# A nanobody against a bacterial DUF86 protein

The target is a bacterial protein containing a DUF86 domain, and the sequence shown may be only one domain of it. The site is mostly helical, running from about R-rich and polar territory through acidic, aromatic and small aliphatic side chains, with loop residues at its edges.

Target sequence: MSENRLPDYLDHIQQAATDVRSFVEGMAKDDFLADKRTQQAVIMSLIVIGEAATKVMDGYVEFTQAHADVPWRSMRNMRNRMAHGYFDINLDVVWETVQEWLPALLQQLPAVRQDADDEDRNDNCERGISDDC

Starting nanobody (VHH): QVQLVESGGGLVQPGGSLRLSCVASGFTVSDYFMNWFRQAPGKEREFVAGVLSGGHTTYYADSVKGRFTVSRDDAKNTVYLQMNSLKPEDTGVYYCKRLDVENLEYLWGQGTQVTVSS

The predicted pose of the binder on its target:
């Protein structure tokens, strides 16, 4: 069961980012600041993004180097900041991250995801793992 | 010192163009999500455009898509906002902003006035 998990981690990032946008759809900032349930759902999804990005950075160093324009370190460090639960989380910055940064990341991910598929096929052919070469 | 300095604002006729500059000191602009916001009189600041850290991925508010272009010149440590087809509703103070998602912090510049009127 040794498999390339890179596509799975990238799918997790994309899905969690998409979920966050769905959670805040139709909300004004003041609505978000007053809605603890939505705040927690958003924060958890941002942690998922950072955890998946950490897995990519730890296990797929060459891929992260080839896609250095993706903010891998920012995603990981964001997760670390949020995971320290007694830090004062600045919800204004969380809201701005969701409204400004997250859409930019989502525009980037489809091409990155496709490159992971192309590299997976090439790696399998080179190692003789797949008959589809 | 860490700071952002905007320039390039002014008075322009509807349909005209302006290019704003945001020069950063004390940090490297490519390490952060760099944004432009604007504030019309009597209104809250609103997001205009941004460029993601690392690369040149950009994102725009719907109201400016196709008319405004944000870019980053890493050699000059400067972020630009090219504004074309300007409308009176684009009038306001334009701010450069550094968003630090890692530390959950942000930094504002002092702003530059853009006025679109005949």
């Amino acid at each position: 069961m040794s498999e390339n998990r890179l596509p799975d981690y990238l799918d997790h990032i994309q899905q969690a980012a998409t979920d966050v946008r769905s959670f805040v759809e139709g909300m004004a900032k003041d609505d978000f600041l007053a809605d603890k349930r939505t705040q927690q759902a958003v924060i958890m999804s941002l942690i998922v993004i950072g955890e998946a990005a950490t897995k990519v950075m730890d296990g797929y160093v060459e891929f992260t180097q080839a896609h250095a324009d993706v903010p891998w370190r920012s995603m990981r460090n964001m997760r670390n900041r949020m995971a320290h639960g007694y830090f004062d989380i600045n919800l204004d910055v969380v809201w701005e991250t969701v409204q400004e940064w997250l859409p930019a990341l989502l525009q980037q991910l489809p091409a990155v995801r496709q490159d992971a598929d192309d590299e997976d096929r090439n790696d399998n052919c080179e190692r003789g793992i797949s008959d589809d070469c | 010192q860490v700071q952002l300095v905007e320039s390039g604002g002014g008075l322009v006729q509807p349909g005209g163009s302006l290019r704003l500059s945001c020069v950063a000191s004390g940090f490297t602009v490519s390490d952060y999500f760099m944004n432009w916001f604007r504030q019309a009189p009597g209104k809250e600041r609103e997001f205009v455009a941004g460029v993601l850290s690392g690369g040149h991925t950009t994102y725009y508010a719907d109201s400016v898509k196709g008319r405004f272009t944000v870019s980053r010149d890493d050699a000059k440590n400067t972020v630009y906002l090219q504004m074309n087809s300007l409308k009176p509703e684009d009038t306001g103070v334009y701010y450069c902003k550094r968003l630090d998602v890692e530390n959950l912090e942000y930094l504002w510049g002092q702003g530059t006035q853009v006025t679109v009127s005949s």

Residues are numbered sequentially along each chain, with no antibody numbering scheme. All structures and binding changes here come from a model's assessment of each variant's interface, and none is measured. Each round mutates the parent sequence, the leading design at that point, and is compared with it.

## CDR2 and CDR3 at the edges of the site

Round 1 introduces L52I in the binder's CDR2, where leucine rests against the target's A104. The mutation is predicted to be harmless, and the parent sequence is unchanged. Isoleucine keeps A104 and also meets the target's P71 and Q108, but these additions bring no evident gain.

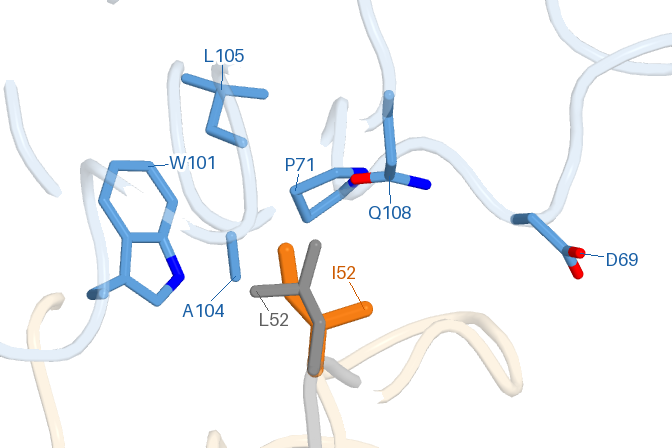
L52I near target P71, W101, A104 and Q108, with the old side chain gray, the new one orange and target residues blue. Here and below, any dashes link polar atoms that lie close in one sampled model; the description keeps to bonds found in a majority of the models.

In round 2, G54F replaces a CDR2 glycine that grazes the target's A68 and D69. This is expected to reduce affinity, and it is dropped. The model cannot place the variant reliably, so any explanation is tentative, but a large nonpolar ring may fit poorly beside an aspartate.

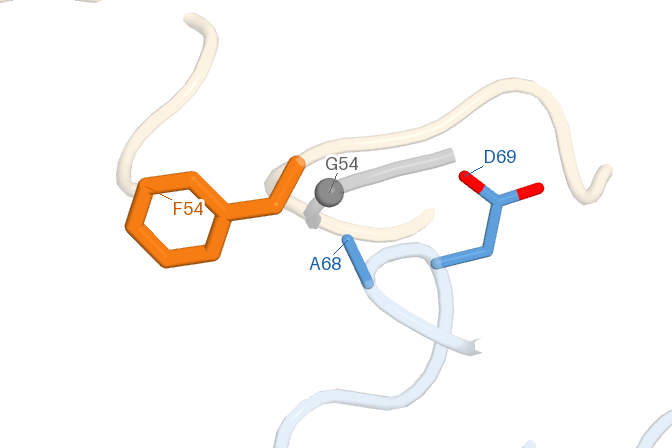
G54F beside target A68 and D69.

Round 3 tests L104P in CDR3, where leucine lies against the target's R81 and V93. The prediction is that it is harmful, so it is discarded. No dependable binding arrangement emerges. Proline restricts the backbone and lacks an amide hydrogen, either of which could disturb the loop.

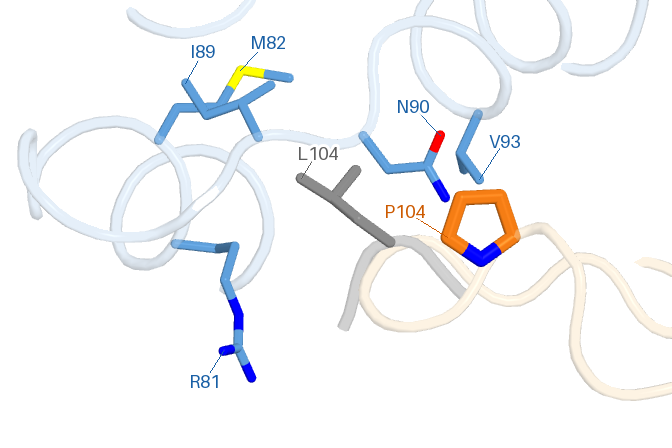
L104P laid onto the earlier design's pose, near target R81, M82 and V93.

The CDR2 serine changed by S53F in round 4 makes only glancing contact with the target's D69, P71 and S74. Reduced affinity is expected, and serine stays. The binding geometry is again uncertain, though the ring may need more room than this edge offers.

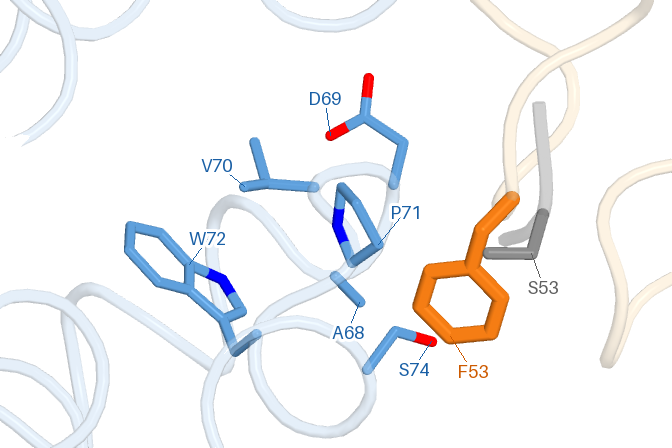
S53F laid onto the earlier design's pose, near target D69, P71 and S74.

Round 5 makes G55L, at a CDR2 glycine just within reach of the target's D69. It is predicted to be harmful and is set aside. The model settles on no trustworthy complex. Glycine allows backbone angles that leucine disfavors, and the turn may depend on them.

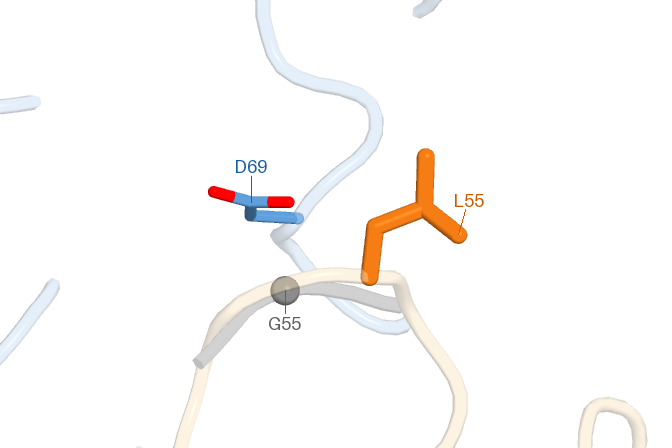
G55L beside target D69.

## CDR3 beside V93 and E96

Round 6 returns to the binder leucine that contacts the target's R81 and V93, this time with L104Q. The mutation is expected to enhance affinity and enters the parent sequence. Glutamine keeps V93 and gives up R81. These contacts do not explain the gain, although a flexible amide may suit a partly polar surface better than leucine does.

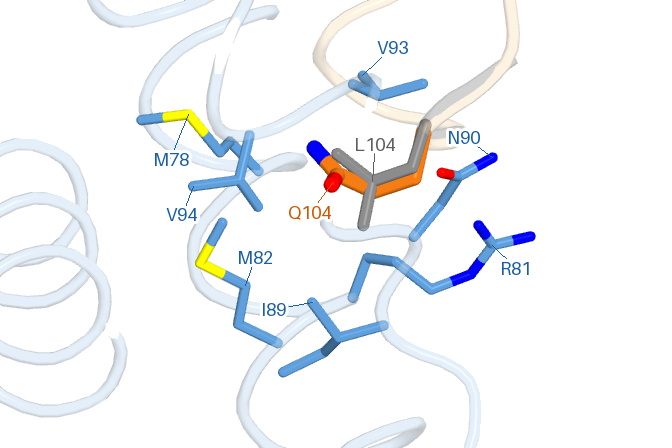
L104Q among target R81, M82, V93 and V94.

In round 7, Y106S removes a CDR3 ring that leans on the target's V93 and E96. A large enhancement of affinity is expected, and the mutation is carried forward. Serine forms a hydrogen bond to E96. Elsewhere, binder E102 gains contact and a hydrogen bond with target S74, while binder Q104 reaches target M82. The smaller side chain probably lets CDR3 settle more closely while giving the carboxylate a hydroxyl partner.

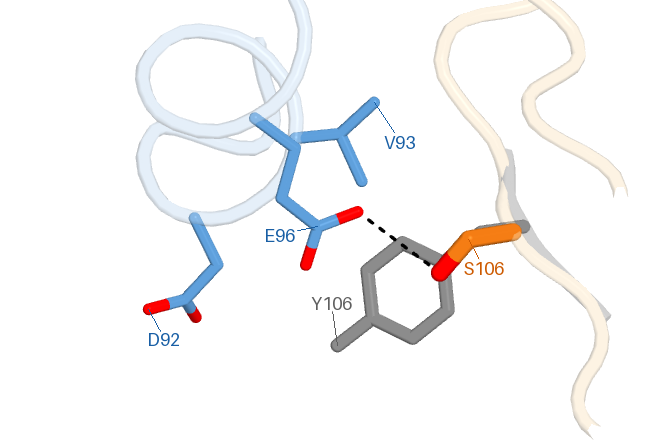
Y106S near target D92, V93 and E96.

## CDR1 and CDR2 around W101 and A104

Round 8 combines F33N in CDR1 with Y59W in CDR2. The phenylalanine contacts the target's E100, W101 and A104, and the tyrosine covers P103 and A104. Together the mutations are predicted to be harmful, and neither is kept. N33 retains only W101, while W59 touches the same residues as tyrosine. Binder L52 gains contact with target W101 and binder K97 with E100, but binder Q104 loses a hydrogen bond to the backbone of target V94. Losing the ring at position 33 is a plausible cause, though the two effects cannot be separated.

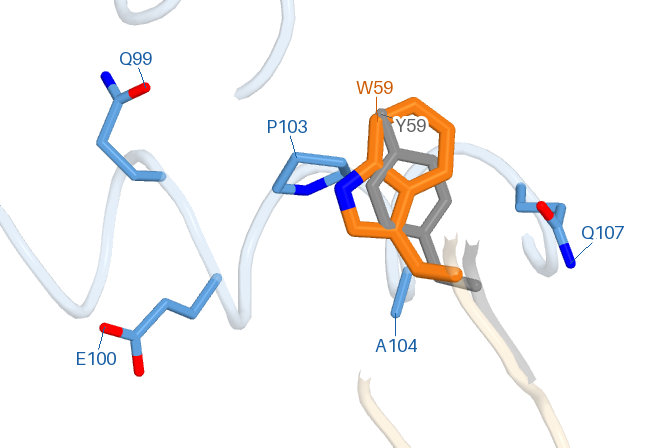
Y59W near target E100, P103, A104 and Q107.

Round 9 tries L52M, at the CDR2 leucine that touches the target's A104. This mutation is predicted to be helpful and joins the parent sequence. Methionine contacts the target's P71, W101, A104 and L105, a largely hydrophobic patch. Isoleucine also added contacts without a gain, so the advantage probably lies in a longer, unbranched chain reaching W101 and L105.

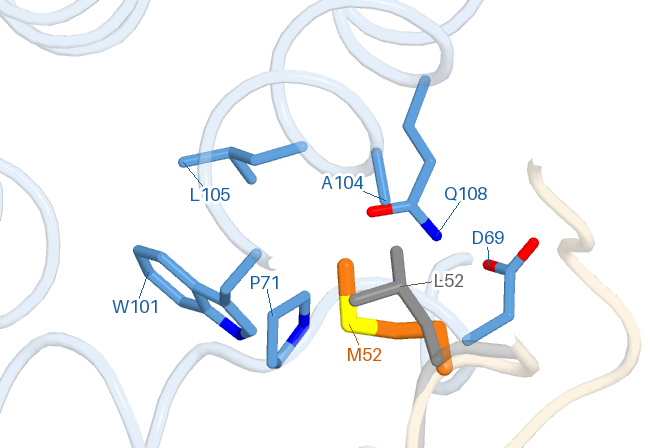
L52M among target P71, W101, A104 and L105.

With G54S, round 10 revisits the CDR2 glycine at the fringe of the target's A68 and D69. Affinity is expected to stay about the same, and glycine remains. Serine makes the same faint contacts. Set beside the phenylalanine result, this suggests that a small side chain fits here but has little to engage.

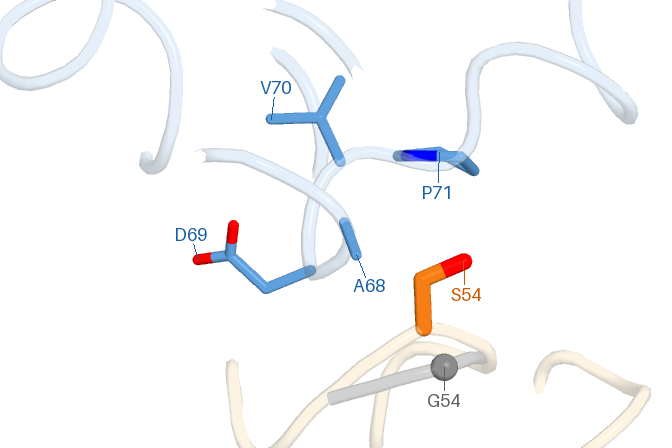
G54S near target A68 and D69.

Round 11 pairs S53G in CDR2 with E105W in CDR3. The serine skims the target's D69, P71 and S74, and the glutamate is only marginally in contact with V93. The pair is expected to reduce affinity and is not retained. G53 keeps just a faint contact with D69, and W105 stays at the margin of V93. A looser CDR2 or an exposed tryptophan could be responsible, but the contacts do not decide the matter.

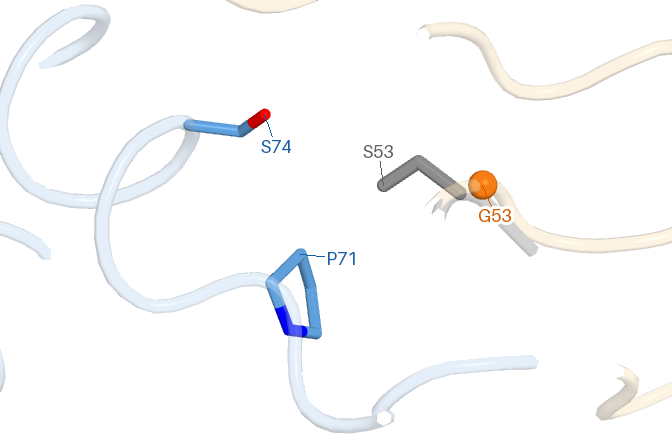
S53G near target P71 and S74.

## Around E100 and the V93 margin

In round 12, N35Y replaces a CDR1 asparagine that hydrogen-bonds to the target's E100. It is predicted to be very harmful and is rejected. Tyrosine presses against E100 without that bond. Binder F33 loses E100 and gains target P71, while binder M52 loses target W101 and L105. The bulky ring appears to push its neighbors out of place.

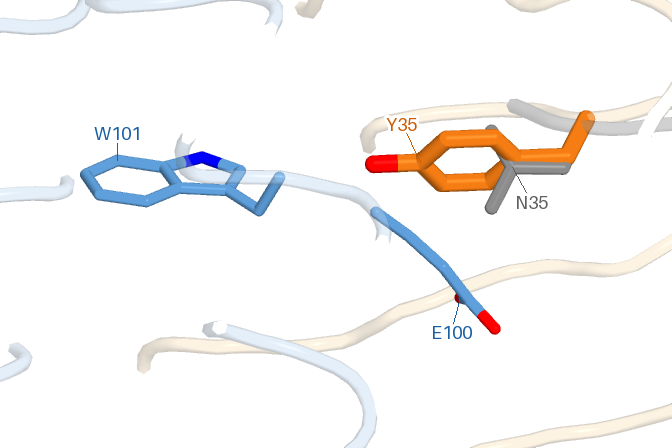
N35Y beside target E100 and W101.

Round 13 makes E105T, at the CDR3 glutamate that brushes the target's V93. The model predicts a harmless change, and the parent sequence stands. Threonine is just as peripheral, which suggests that the negative charge matters little here.

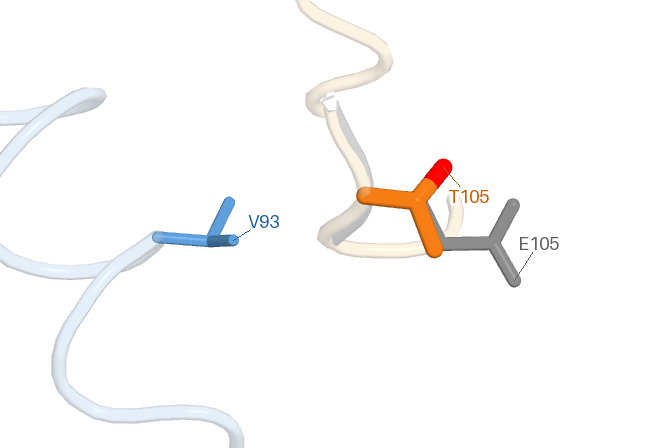
E105T near target V93.

K97R, in round 14, alters the CDR3 lysine that forms salt bridges with the target's E96 and E100. Despite conserving charge, it is expected to reduce affinity, so lysine stays. Arginine keeps the salt bridges, and binder F47 gains contact with E100. However, binder N35 loses its hydrogen bond to E100, binder Q104 loses one to target T97, and binder V101 leaves target M78. The broader guanidinium group probably satisfies the acids at the expense of the surrounding fit.

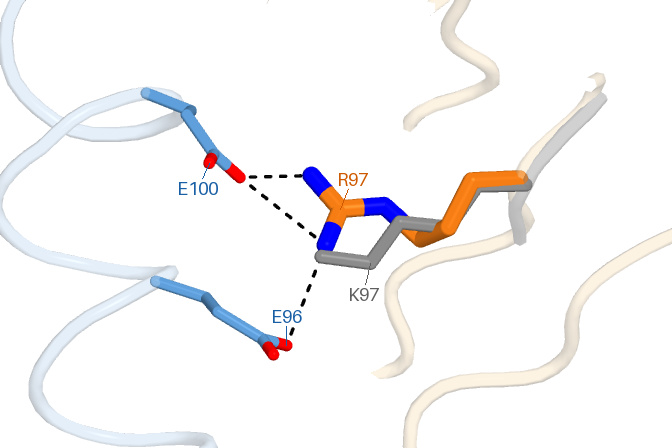
K97R with target E96 and E100.

Round 15 combines N35S in CDR1 with Y59T in CDR2. The asparagine hydrogen-bonds to the target's E100, and the tyrosine lies over P103 and A104. The pair is predicted to be helpful, and both mutations pass into the parent sequence. S35 only grazes E100, and T59 keeps A104 alone. Binder F33 also loses target A104, and binder V101 loses target M78. These losses do not explain the gain. Smaller side chains may relieve crowding, but neither mutation can be credited individually.

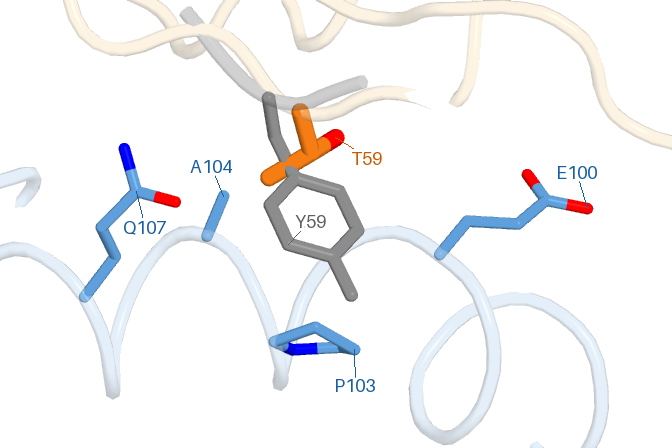
Y59T near target E100, P103, A104 and Q107.

In round 16, F33R replaces the CDR1 ring resting on the target's E100 and W101. Lower affinity is expected, and phenylalanine is retained. Arginine keeps both contacts and adds a hydrogen bond to the backbone of E100, while binder M52 loses target P71. As with the asparagine tried earlier, a polar side chain may be a poor substitute for a ring beside W101.

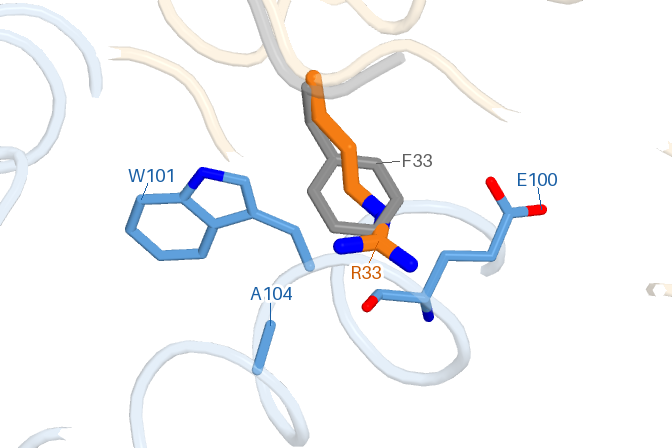
F33R near target E100, W101 and A104.

Round 17 brings N103R and E105K into CDR3, where the asparagine is at the fringe of the target's R81 and the glutamate at the fringe of V93. The combination is predicted to be harmless, leaving the parent sequence as it is. Both new side chains remain just as marginal, probably facing solvent, where their charges have little effect.

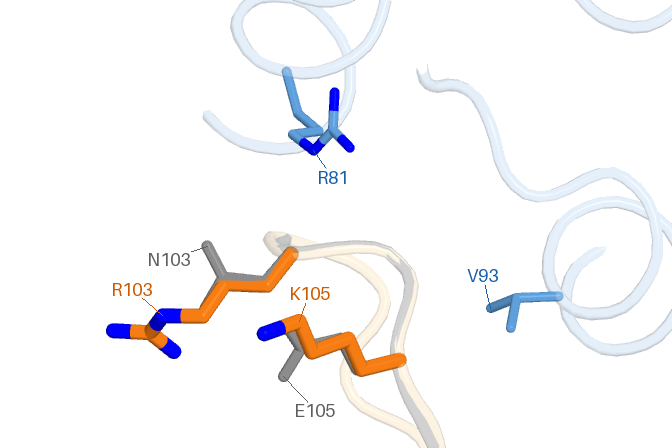
N103R and E105K near target R81 and V93.

## The assembled interface

The best design overall comes from round 15 and carries N35S, L52M, Y59T, L104Q and Y106S. Its interface is modelled with confidence, and its predicted affinity is far above that of the starting nanobody.

Final sequence: QVQLVESGGGLVQPGGSLRLSCVASGFTVSDYFMSWFRQAPGKEREFVAGVMSGGHTTTYADSVKGRFTVSRDDAKNTVYLQMNSLKPEDTGVYYCKRLDVENQESLWGQGTQVTVSS

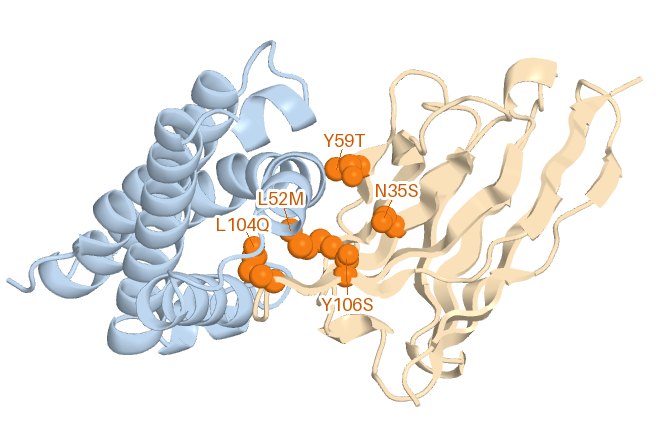
The whole final complex, with the target pale blue, the binder pale orange and side chains that differ from the start as orange spheres.

At the target's acidic E96 and E100, the predictions favor precisely sized partners. Binder K97 bridges both, S106 hydrogen-bonds to E96, and F37 and L99 supply surrounding contact. Around target W101 they favor hydrophobic side chains: an aromatic F33, a flexible M52 extending to P71, A104 and L105, and V101 against T97 and W101.

Polar groups hold the flanks. Binder Q104 hydrogen-bonds to target T97 and the V94 backbone. Binder E102 engages target R73, S74 and N77, while T57 and the T58 backbone bond to target Q108 and Q107, respectively. E102, T57 and T58 are never varied, so their preferences remain untested.

Small residues at binder positions 35 and 59 are favored as a pair, and positions 103 and 105 offer no gain from the substitutions tried. The predictions argue against bulky side chains at 35, 53 to 55 and 106, proline at 104, arginine at 97, and polar replacements for F33. On this surface, they reward a side chain that fits with its neighbors more consistently than one that simply adds contacts.